# Designing an antibody against a Croceicoccus YCII-related protein

The target is a YCII-related domain-containing protein from Croceicoccus, possibly a single domain of it.

Target sequence: MFILDITYTAPTERMDELLPDHVAWLEKGRDAGRFVAWGRKVPRTGGMVFAVGVRVEIEAEAQRDPFVANGAASVTVIEFDAKFAAEGLEALRR

The binder is an antibody Fv, numbered sequentially along each of its heavy and light chains.

Starting design: VH: QVQLVESGGGVVQPGRSLRLSCAASGFTISSSYMHWVRQAPGKGLEWVAVMRGSTGSIDYVDSVKGRFTISRDNSKNTLYLQMNRLRAEDTAVYYCARTTPKLIEIGNFYYKHGMDVWGQGTTVTVSS VL: DIQMTQSPSSLSASVGDRVTITCRASQGIYGSLGWYQQKPGKAPKRLIYAASILQSGVPSRFSGSGSGTEFTLTISSVQPEDFVTYYCLQDFRVPRTFGGGTKVEIK

The two are predicted to dock like this:
Amino acid sequence: MFILDITYTAPTERMDELLPDHVAWLEKGRDAGRFVAWGRKVPRTGGMVFAVGVRVEIEAEAQRDPFVANGAASVTVIEFDAKFAAEGLEALRR
Amino acid sequence: QVQLVESGGGVVQPGRSLRLSCAASGFTISSSYMHWVRQAPGKGLEWVAVMRGSTGSIDYVDSVKGRFTISRDNSKNTLYLQMNRLRAEDTAVYYCARTTPKLIEIGNFYYKHGMDVWGQGTTVTVSS
Amino acid sequence: DIQMTQSPSSLSASVGDRVTITCRASQGIYGSLGWYQQKPGKAPKRLIYAASILQSGVPSRFSGSGSGTEFTLTISSVQPEDFVTYYCLQDFRVPRTFGGGTKVEIK
Repeated sequence: MFILDITYTAPTERMDELLPDHVAWLEKGRDAGRFVAWGRKVPRTGGMVFAVGVRVEIEAEAQRDPFVANGAASVTVIEFDAKFAAEGLEALRR
Repeated sequence: QVQLVESGGGVVQPGRSLRLSCAASGFTISSSYMHWVRQAPGKGLEWVAVMRGSTGSIDYVDSVKGRFTISRDNSKNTLYLQMNRLRAEDTAVYYCARTTPKLIEIGNFYYKHGMDVWGQGTTVTVSS
Repeated sequence: DIQMTQSPSSLSASVGDRVTITCRASQGIYGSLGWYQQKPGKAPKRLIYAASILQSGVPSRFSGSGSGTEFTLTISSVQPEDFVTYYCLQDFRVPRTFGGGTKVEIK
């Protein structure tokens, strides 16, 4: 299991301009079975994407995020080994 | 006035190529999502392809992958569909259509506006 | 791919009737559905987006409802110009897919 920890490096107006393309990228990852959850940080400083796959492929996919590819955000790929997930959250266990 | 005008349709033999054009006016295609949608004679609508706003990200329906190429010329404000290795089942009226890339946020979910502007279509007939 | 099953494929109605058209998605699409009207020989026209939002300039007799897998277009009092074909479209995932269409005919 991976977390794409996305941090905005551009003003919110620029992030809003890119948001539709970013959401399209998220949806393609969801439909491919690679992204299992995502959301915006509170306060609005970035986002997180929960992903399954192999590290090399997830790192490559993270660089294809329109936020990252346009220099509007940075991303850190965090791998975690989920030891427990509640009923209904089994996707977190790989 | 916002308008889309398709051209380049015609009658061709199977295996041949055609290039469709969609000239846009009243808005900038590079800031929109642009689609091709087709309709076979007497049949329903089929989504074919999209090219997204500033990223230029592209998707196709499976039946045209590897044969059709969507592209644009931003200086001419024109969308293209290059159709290679045409088959009889590609016979249709081809529409271009626009989606504004703005999202609608309702209850923490993002929705899309759909296809708000359509051209009048150009006819492609693939027959021997 | 998400299949959109639209029903009925055709229906007959008299002017003033309430008309109901349904679309069912093969999987959950939340509210990611639009409704389109197409007159013979013309391009489609958007009526409704996000399942229930009426396009500006579309008569208020048109309404949309539903979420998840079941969606309905309702014409509260059908008018002479409404005897045409209607399509739903899901925009939840690629490829975008239309329903098979519903032809509304005068009785």

The site covers helical target residues from Leu19 to Asp31, together with Arg40 on a strand. All structures and binding effects here are predicted, and none is measured.

## 1. Heavy p.His113Leu

Problem: Heavy His113, in CDR-H3, has no lasting contact with the target. Does leucine there make a difference?

Solution: The replacement is computed to be favorable and is carried forward. Leucine makes no lasting contact either, so the contacts do not explain the gain.

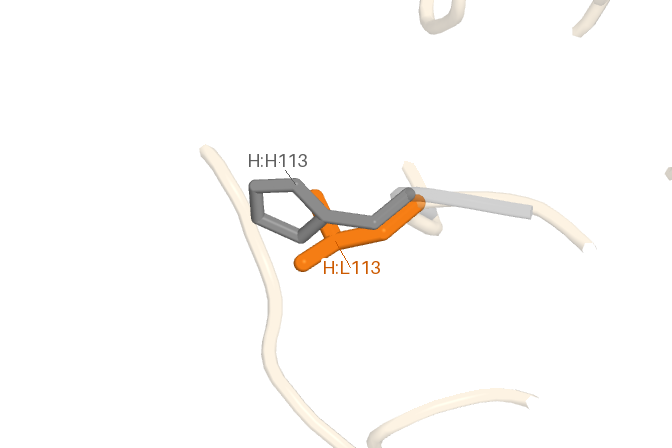
Heavy p.His113Leu, with the old side chain gray and the new one orange; target residues, blue in other close-ups, are too distant to appear. These views use one predicted model apiece and draw its polar contacts as dashes; a bond that most other predictions lack is treated as absent in the text.

## 2. Heavy p.Leu103Arg

Problem: Heavy Leu103, in CDR-H3, rests against target Leu19, Pro20 and Val23. How does arginine fare?

Solution: The mutant scores far below the best design so far and cannot be reliably placed on the target. A long, charged side chain probably suits this nonpolar patch poorly.

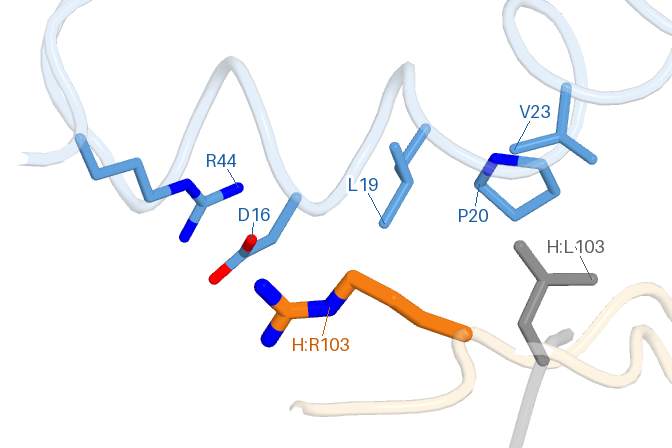
Heavy p.Leu103Arg laid onto the earlier pose, with target Asp16, Leu19, Pro20, Val23 and Arg44.

## 3. Heavy p.Tyr33Lys

Problem: Heavy Tyr33, in CDR-H1, hydrogen-bonds to target Asp21 and the Pro20 and Asp21 backbone, and touches Ala24. What does lysine do?

Solution: This is computed to be strongly unfavorable, and the binding position becomes uncertain. Although lysine could pair with aspartate, it likely cannot stand in for tyrosine's rigid ring and positioned hydroxyl.

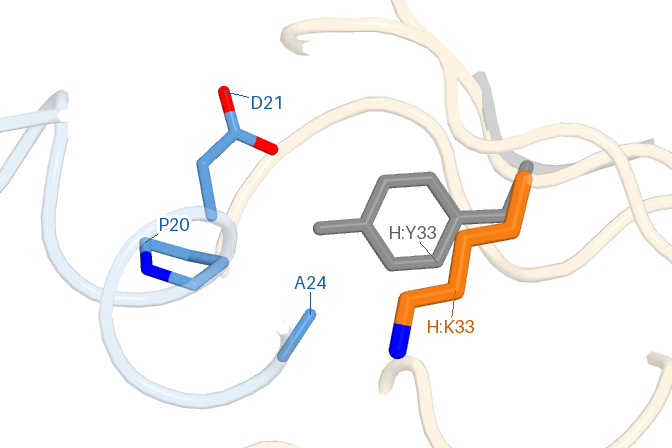
Heavy p.Tyr33Lys laid onto the earlier pose, with target Pro20, Asp21 and Ala24.

## 4. Heavy p.Glu105Ala

Problem: Heavy Glu105, in CDR-H3, only grazes target Arg40. What follows from shortening it to alanine?

Solution: The mutant scores below the best design so far. Alanine has no persistent target contact, and a loose attraction between opposite charges may have been lost.

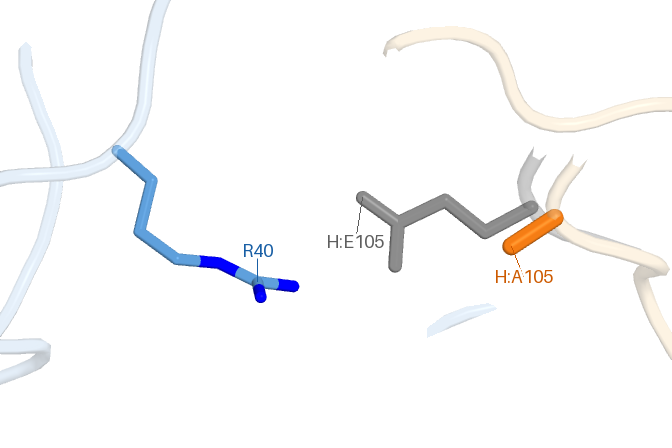
Heavy p.Glu105Ala near target Arg40.

## 5. Light p.Arg93Lys

Problem: Light Arg93, in CDR-L3, lies against target Asp31 and forms a salt bridge with it. How does lysine compare?

Solution: The mutant scores about level, and arginine stays. Lysine keeps the packing without the salt bridge, suggesting that the bridge contributes little.

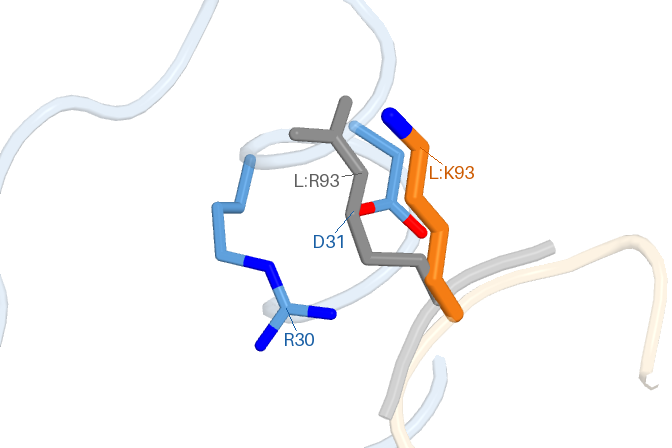
Light p.Arg93Lys beside target Arg30 and Asp31.

## 6. Heavy p.Ser57His

Problem: Heavy Ser57, in CDR-H2, hydrogen-bonds to target Lys28. What happens with histidine?

Solution: The replacement is computed to be unfavorable. Histidine makes no stable contact, and Lys28 also loses its backbone hydrogen bond from heavy Ile58 and its salt bridge with heavy Asp59. The ring may crowd the lysine away from these partners.

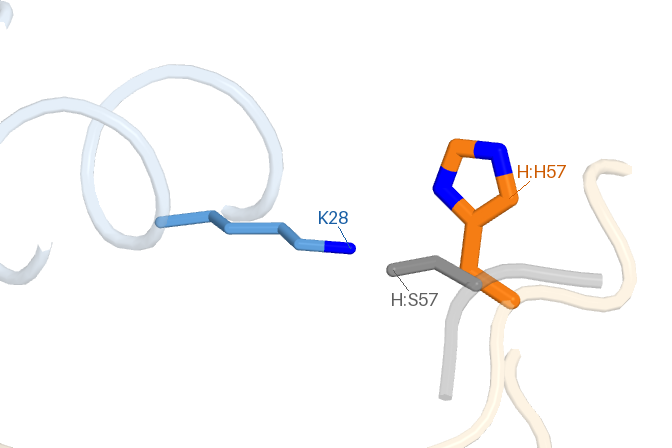
Heavy p.Ser57His near target Lys28.

## 7. Heavy p.Ile58Asp + heavy p.Tyr110Asp + light p.Val94His

Problem: The backbones of heavy Ile58 (CDR-H2) and light Val94 (CDR-L3) hydrogen-bond to target Lys28 and Asp31, respectively. Heavy Tyr110 (CDR-H3) touches target Leu19 and hydrogen-bonds to Arg40. What do these replacements do together?

Solution: The mutant scores far below the best design so far, with no dependable docking arrangement. Trading a ring for a charge beside Leu19 is a plausible cause, but the effects cannot be separated.

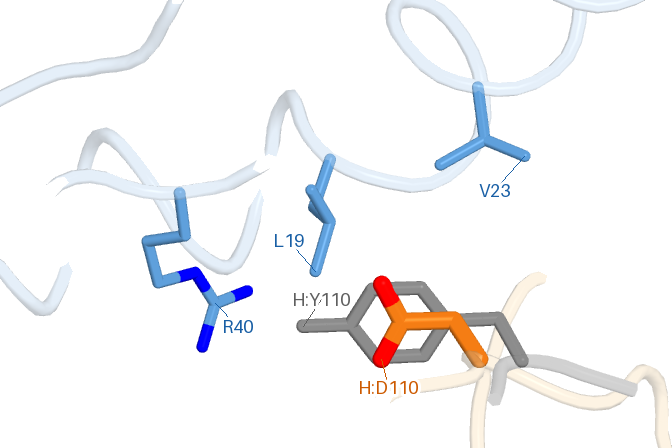
Heavy p.Tyr110Asp with target Leu19, Val23 and Arg40.

## 8. Heavy p.Asp59Pro

Problem: Heavy Asp59, in CDR-H2, forms a salt bridge with target Lys28. What is the effect of proline?

Solution: It is computed to be strongly unfavorable. The bridge disappears, and heavy Tyr33 and Ser54 lose hydrogen bonds to target Asp21, although heavy Arg52 now pairs with that residue. Besides removing a charge, proline may distort the local backbone.

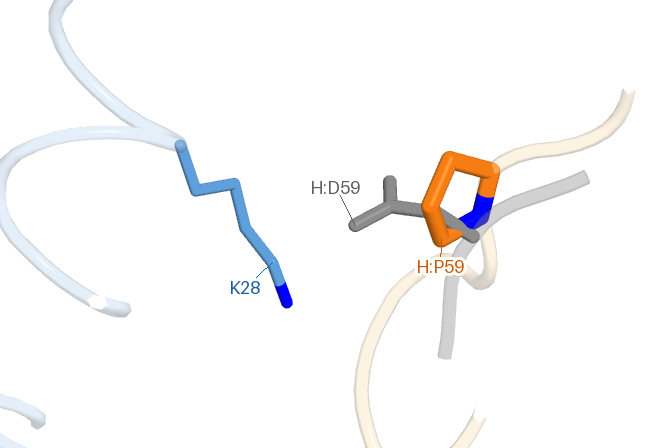
Heavy p.Asp59Pro near target Lys28.

## 9. Heavy p.Pro101Trp

Problem: Heavy Pro101, in CDR-H3, brushes target Pro20. How does the much larger tryptophan fare?

Solution: The mutant scores far below the best design so far. Tryptophan meets target Leu19 and Pro20, but the binder shifts, losing hydrogen bonds from heavy Tyr33 to Asp21 and from heavy Ser57 to Lys28. The ring probably needs more room than the original arrangement offers.

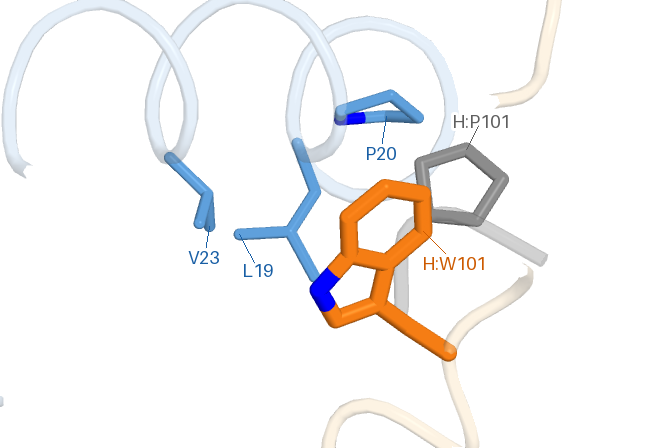
Heavy p.Pro101Trp with target Leu19, Pro20 and Val23, the old binder laid onto the new pose.

## 10. Heavy p.Leu103Phe

Problem: Heavy Leu103 covers target Leu19, Pro20 and Val23. What changes with phenylalanine, which is also nonpolar?

Solution: The replacement is computed to be strongly unfavorable. Phenylalanine touches the same residues, so the contacts alone give no explanation. Leucine's smaller, branched shape may fit better than a flat ring.

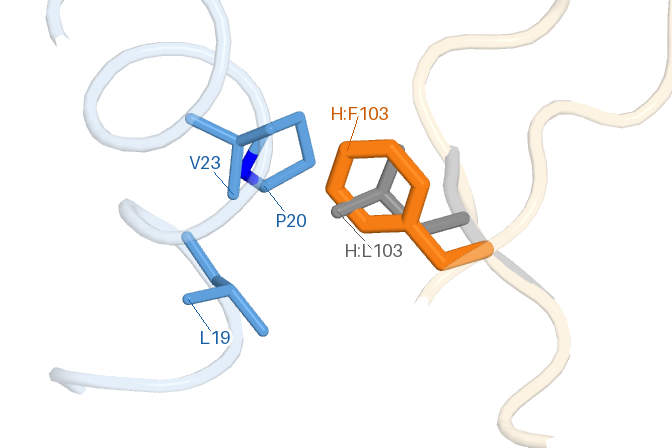
Heavy p.Leu103Phe against target Leu19, Pro20 and Val23.

## 11. Heavy p.Thr55Ser + heavy p.Ser57Asp + light p.Arg93Ser

Problem: Heavy Thr55 (CDR-H2) touches target Asp21 and Pro66, heavy Ser57 hydrogen-bonds to Lys28, and light Arg93 pairs with Asp31. How does this combination compare?

Solution: The mutant scores above the best design so far, and all three replacements are kept. Heavy Asp57 forms a salt bridge with Lys28, while both new serines only skim the target and the hydrogen bonds from heavy Ser54 and Ile58 vanish. The new charge pair could outweigh these losses, but no replacement is tested alone.

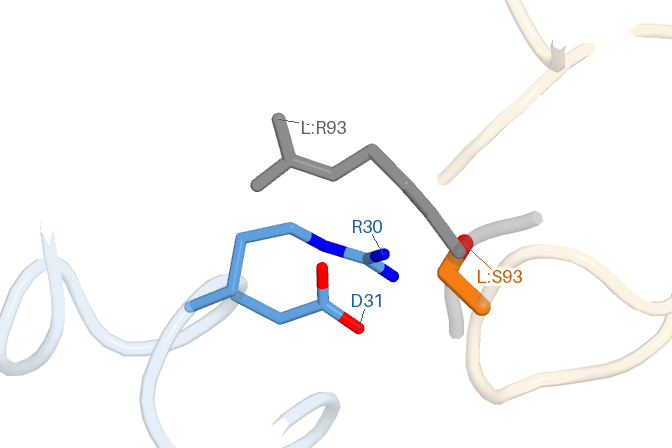
Light p.Arg93Ser beside target Arg30 and Asp31.

## 12. Heavy p.Pro101Gly

Problem: Heavy Pro101 now sits against target Pro20. What does glycine do here?

Solution: The replacement is computed to be unfavorable. Glycine hardly reaches Pro20, although heavy Ser54 regains its hydrogen bond to target Asp21. Glycine likely gives up both nonpolar contact and proline's stiffening of the loop.

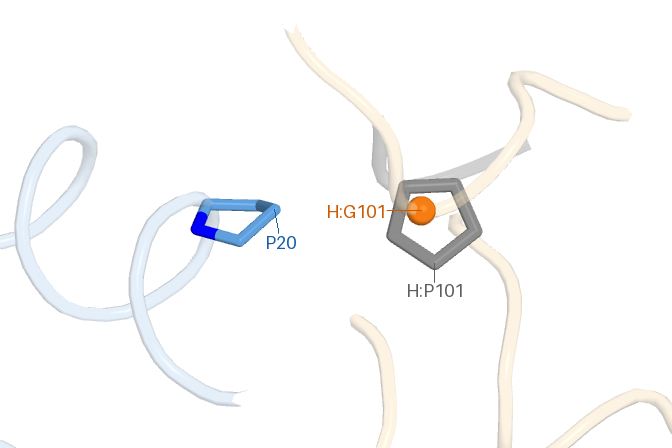
Heavy p.Pro101Gly near target Pro20.

## 13. Heavy p.Lys112Trp

Problem: Heavy Lys112, in CDR-H3, forms a salt bridge with target Glu27. How does tryptophan compare?

Solution: The mutant scores above the best design so far and takes its place. Tryptophan lies across target Pro20, Ala24 and Glu27 and hydrogen-bonds to Glu27, while heavy Asp59 gains packing against Lys28. The ring probably buries more helix surface while still giving the glutamate a polar partner.

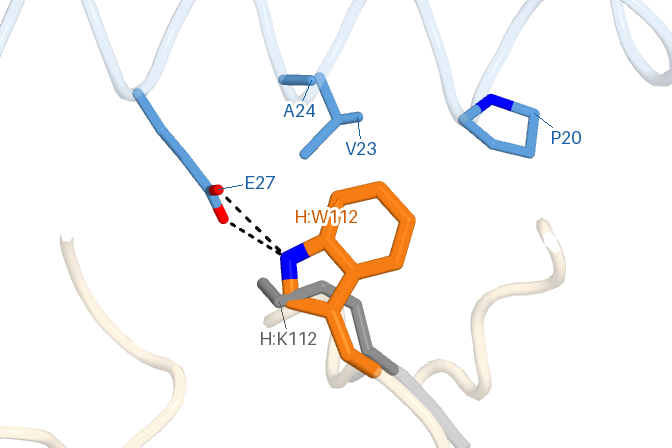
Heavy p.Lys112Trp with target Pro20, Val23, Ala24 and Glu27.

## 14. Heavy p.Asp57Ser + p.Pro101Lys + p.Leu103Asn

Problem: Heavy Asp57 pairs with target Lys28, heavy Pro101 lightly touches Pro20, and heavy Leu103 covers Leu19, Pro20 and Val23. What happens when all three change?

Solution: The combination is computed to be strongly unfavorable. Heavy Lys101 gains a salt bridge with target Asp21, but heavy Ser57 offers Lys28 only a hydrogen bond, and heavy Asn103 touches only Pro20. Uncovering the nonpolar patch may contribute, though blame cannot be assigned to one replacement.

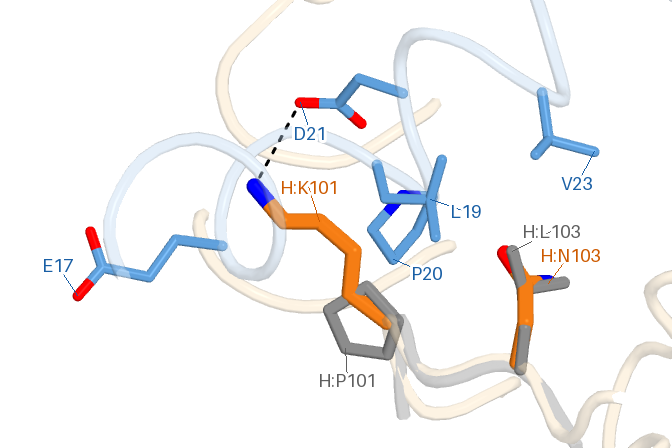
Heavy p.Pro101Lys + p.Leu103Asn with target Glu17, Leu19, Pro20, Asp21 and Val23.

## 15. Heavy p.Ser55Tyr + p.Leu103Met + p.Trp112Glu

Problem: Heavy Ser55 skims target Asp21, heavy Leu103 covers the nonpolar patch, and heavy Trp112 spans Pro20, Ala24 and Glu27. What is the joint effect?

Solution: The mutant scores below the best design so far. The binder shifts, and heavy Tyr33 loses its hydrogen bonds to Asp21. Heavy Tyr55 touches target Asp21 and Pro66 and hydrogen-bonds to Asn70, heavy Met103 moves to Arg40, and heavy Glu112 holds no contact. Lost helix packing and repulsion from Glu27 are possible causes, neither isolated here.

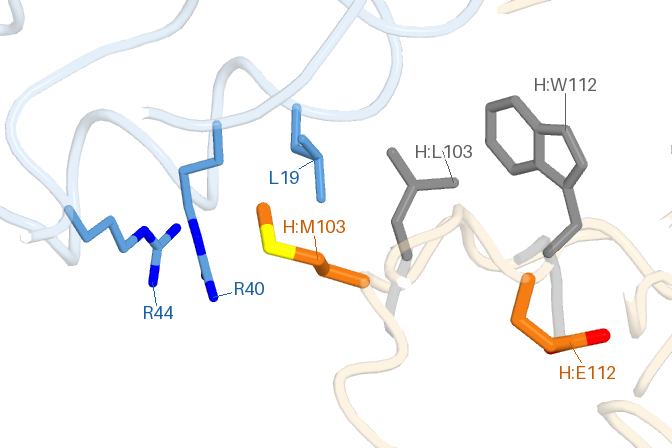
Heavy p.Leu103Met + p.Trp112Glu with target Leu19, Arg40 and Arg44, the old binder laid onto the new pose.

## The resulting design

The overall best is mutant 13, carrying heavy p.Thr55Ser + p.Ser57Asp + p.Lys112Trp + p.His113Leu and light p.Arg93Ser. It scores far above the starting design, with a confidently predicted interface.

Final design: VH: QVQLVESGGGVVQPGRSLRLSCAASGFTISSSYMHWVRQAPGKGLEWVAVMRGSSGDIDYVDSVKGRFTISRDNSKNTLYLQMNRLRAEDTAVYYCARTTPKLIEIGNFYYWLGMDVWGQGTTVTVSS VL: DIQMTQSPSSLSASVGDRVTITCRASQGIYGSLGWYQQKPGKAPKRLIYAASILQSGVPSRFSGSGSGTEFTLTISSVQPEDFVTYYCLQDFSVPRTFGGGTKVEIK

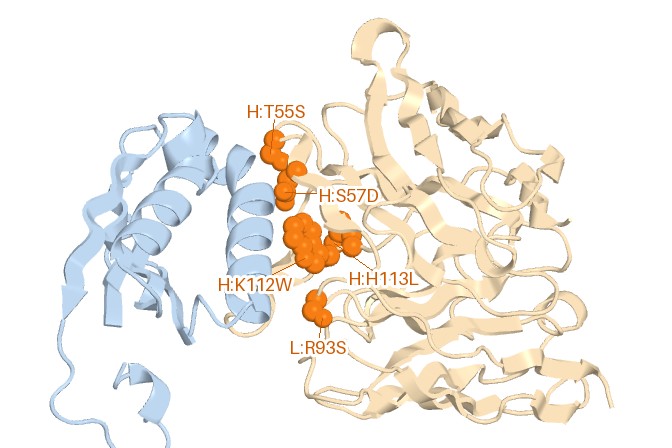
The final complex, with the target pale blue, the binder pale orange and side chains differing from the start as orange spheres.

## What this target wants

The predictions favor shape-matched nonpolar cover for the target helix: heavy Leu103 over Leu19, Pro20 and Val23, with compact heavy Pro101 nearby. Around this patch they favor aromatic rings that also hydrogen-bond: heavy Tyr33 to Asp21, heavy Trp112 to Glu27 and, though never varied alone, heavy Tyr110 to Arg40.

Acidic side chains appear to suit the target's positive charges, with heavy Asp57 and Asp59 at Lys28 and heavy Glu105 near Arg40. Light Phe92 contacts target Arg30 but is untested, while the salt bridge to Asp31 seems dispensable. Leucine is preferred to histidine at heavy 113, despite making no lasting contact.

On the heavy chain, the predictions argue against lysine at 33, histidine at 57, proline at 59, tryptophan or glycine at 101, arginine or phenylalanine at 103, and alanine at 105.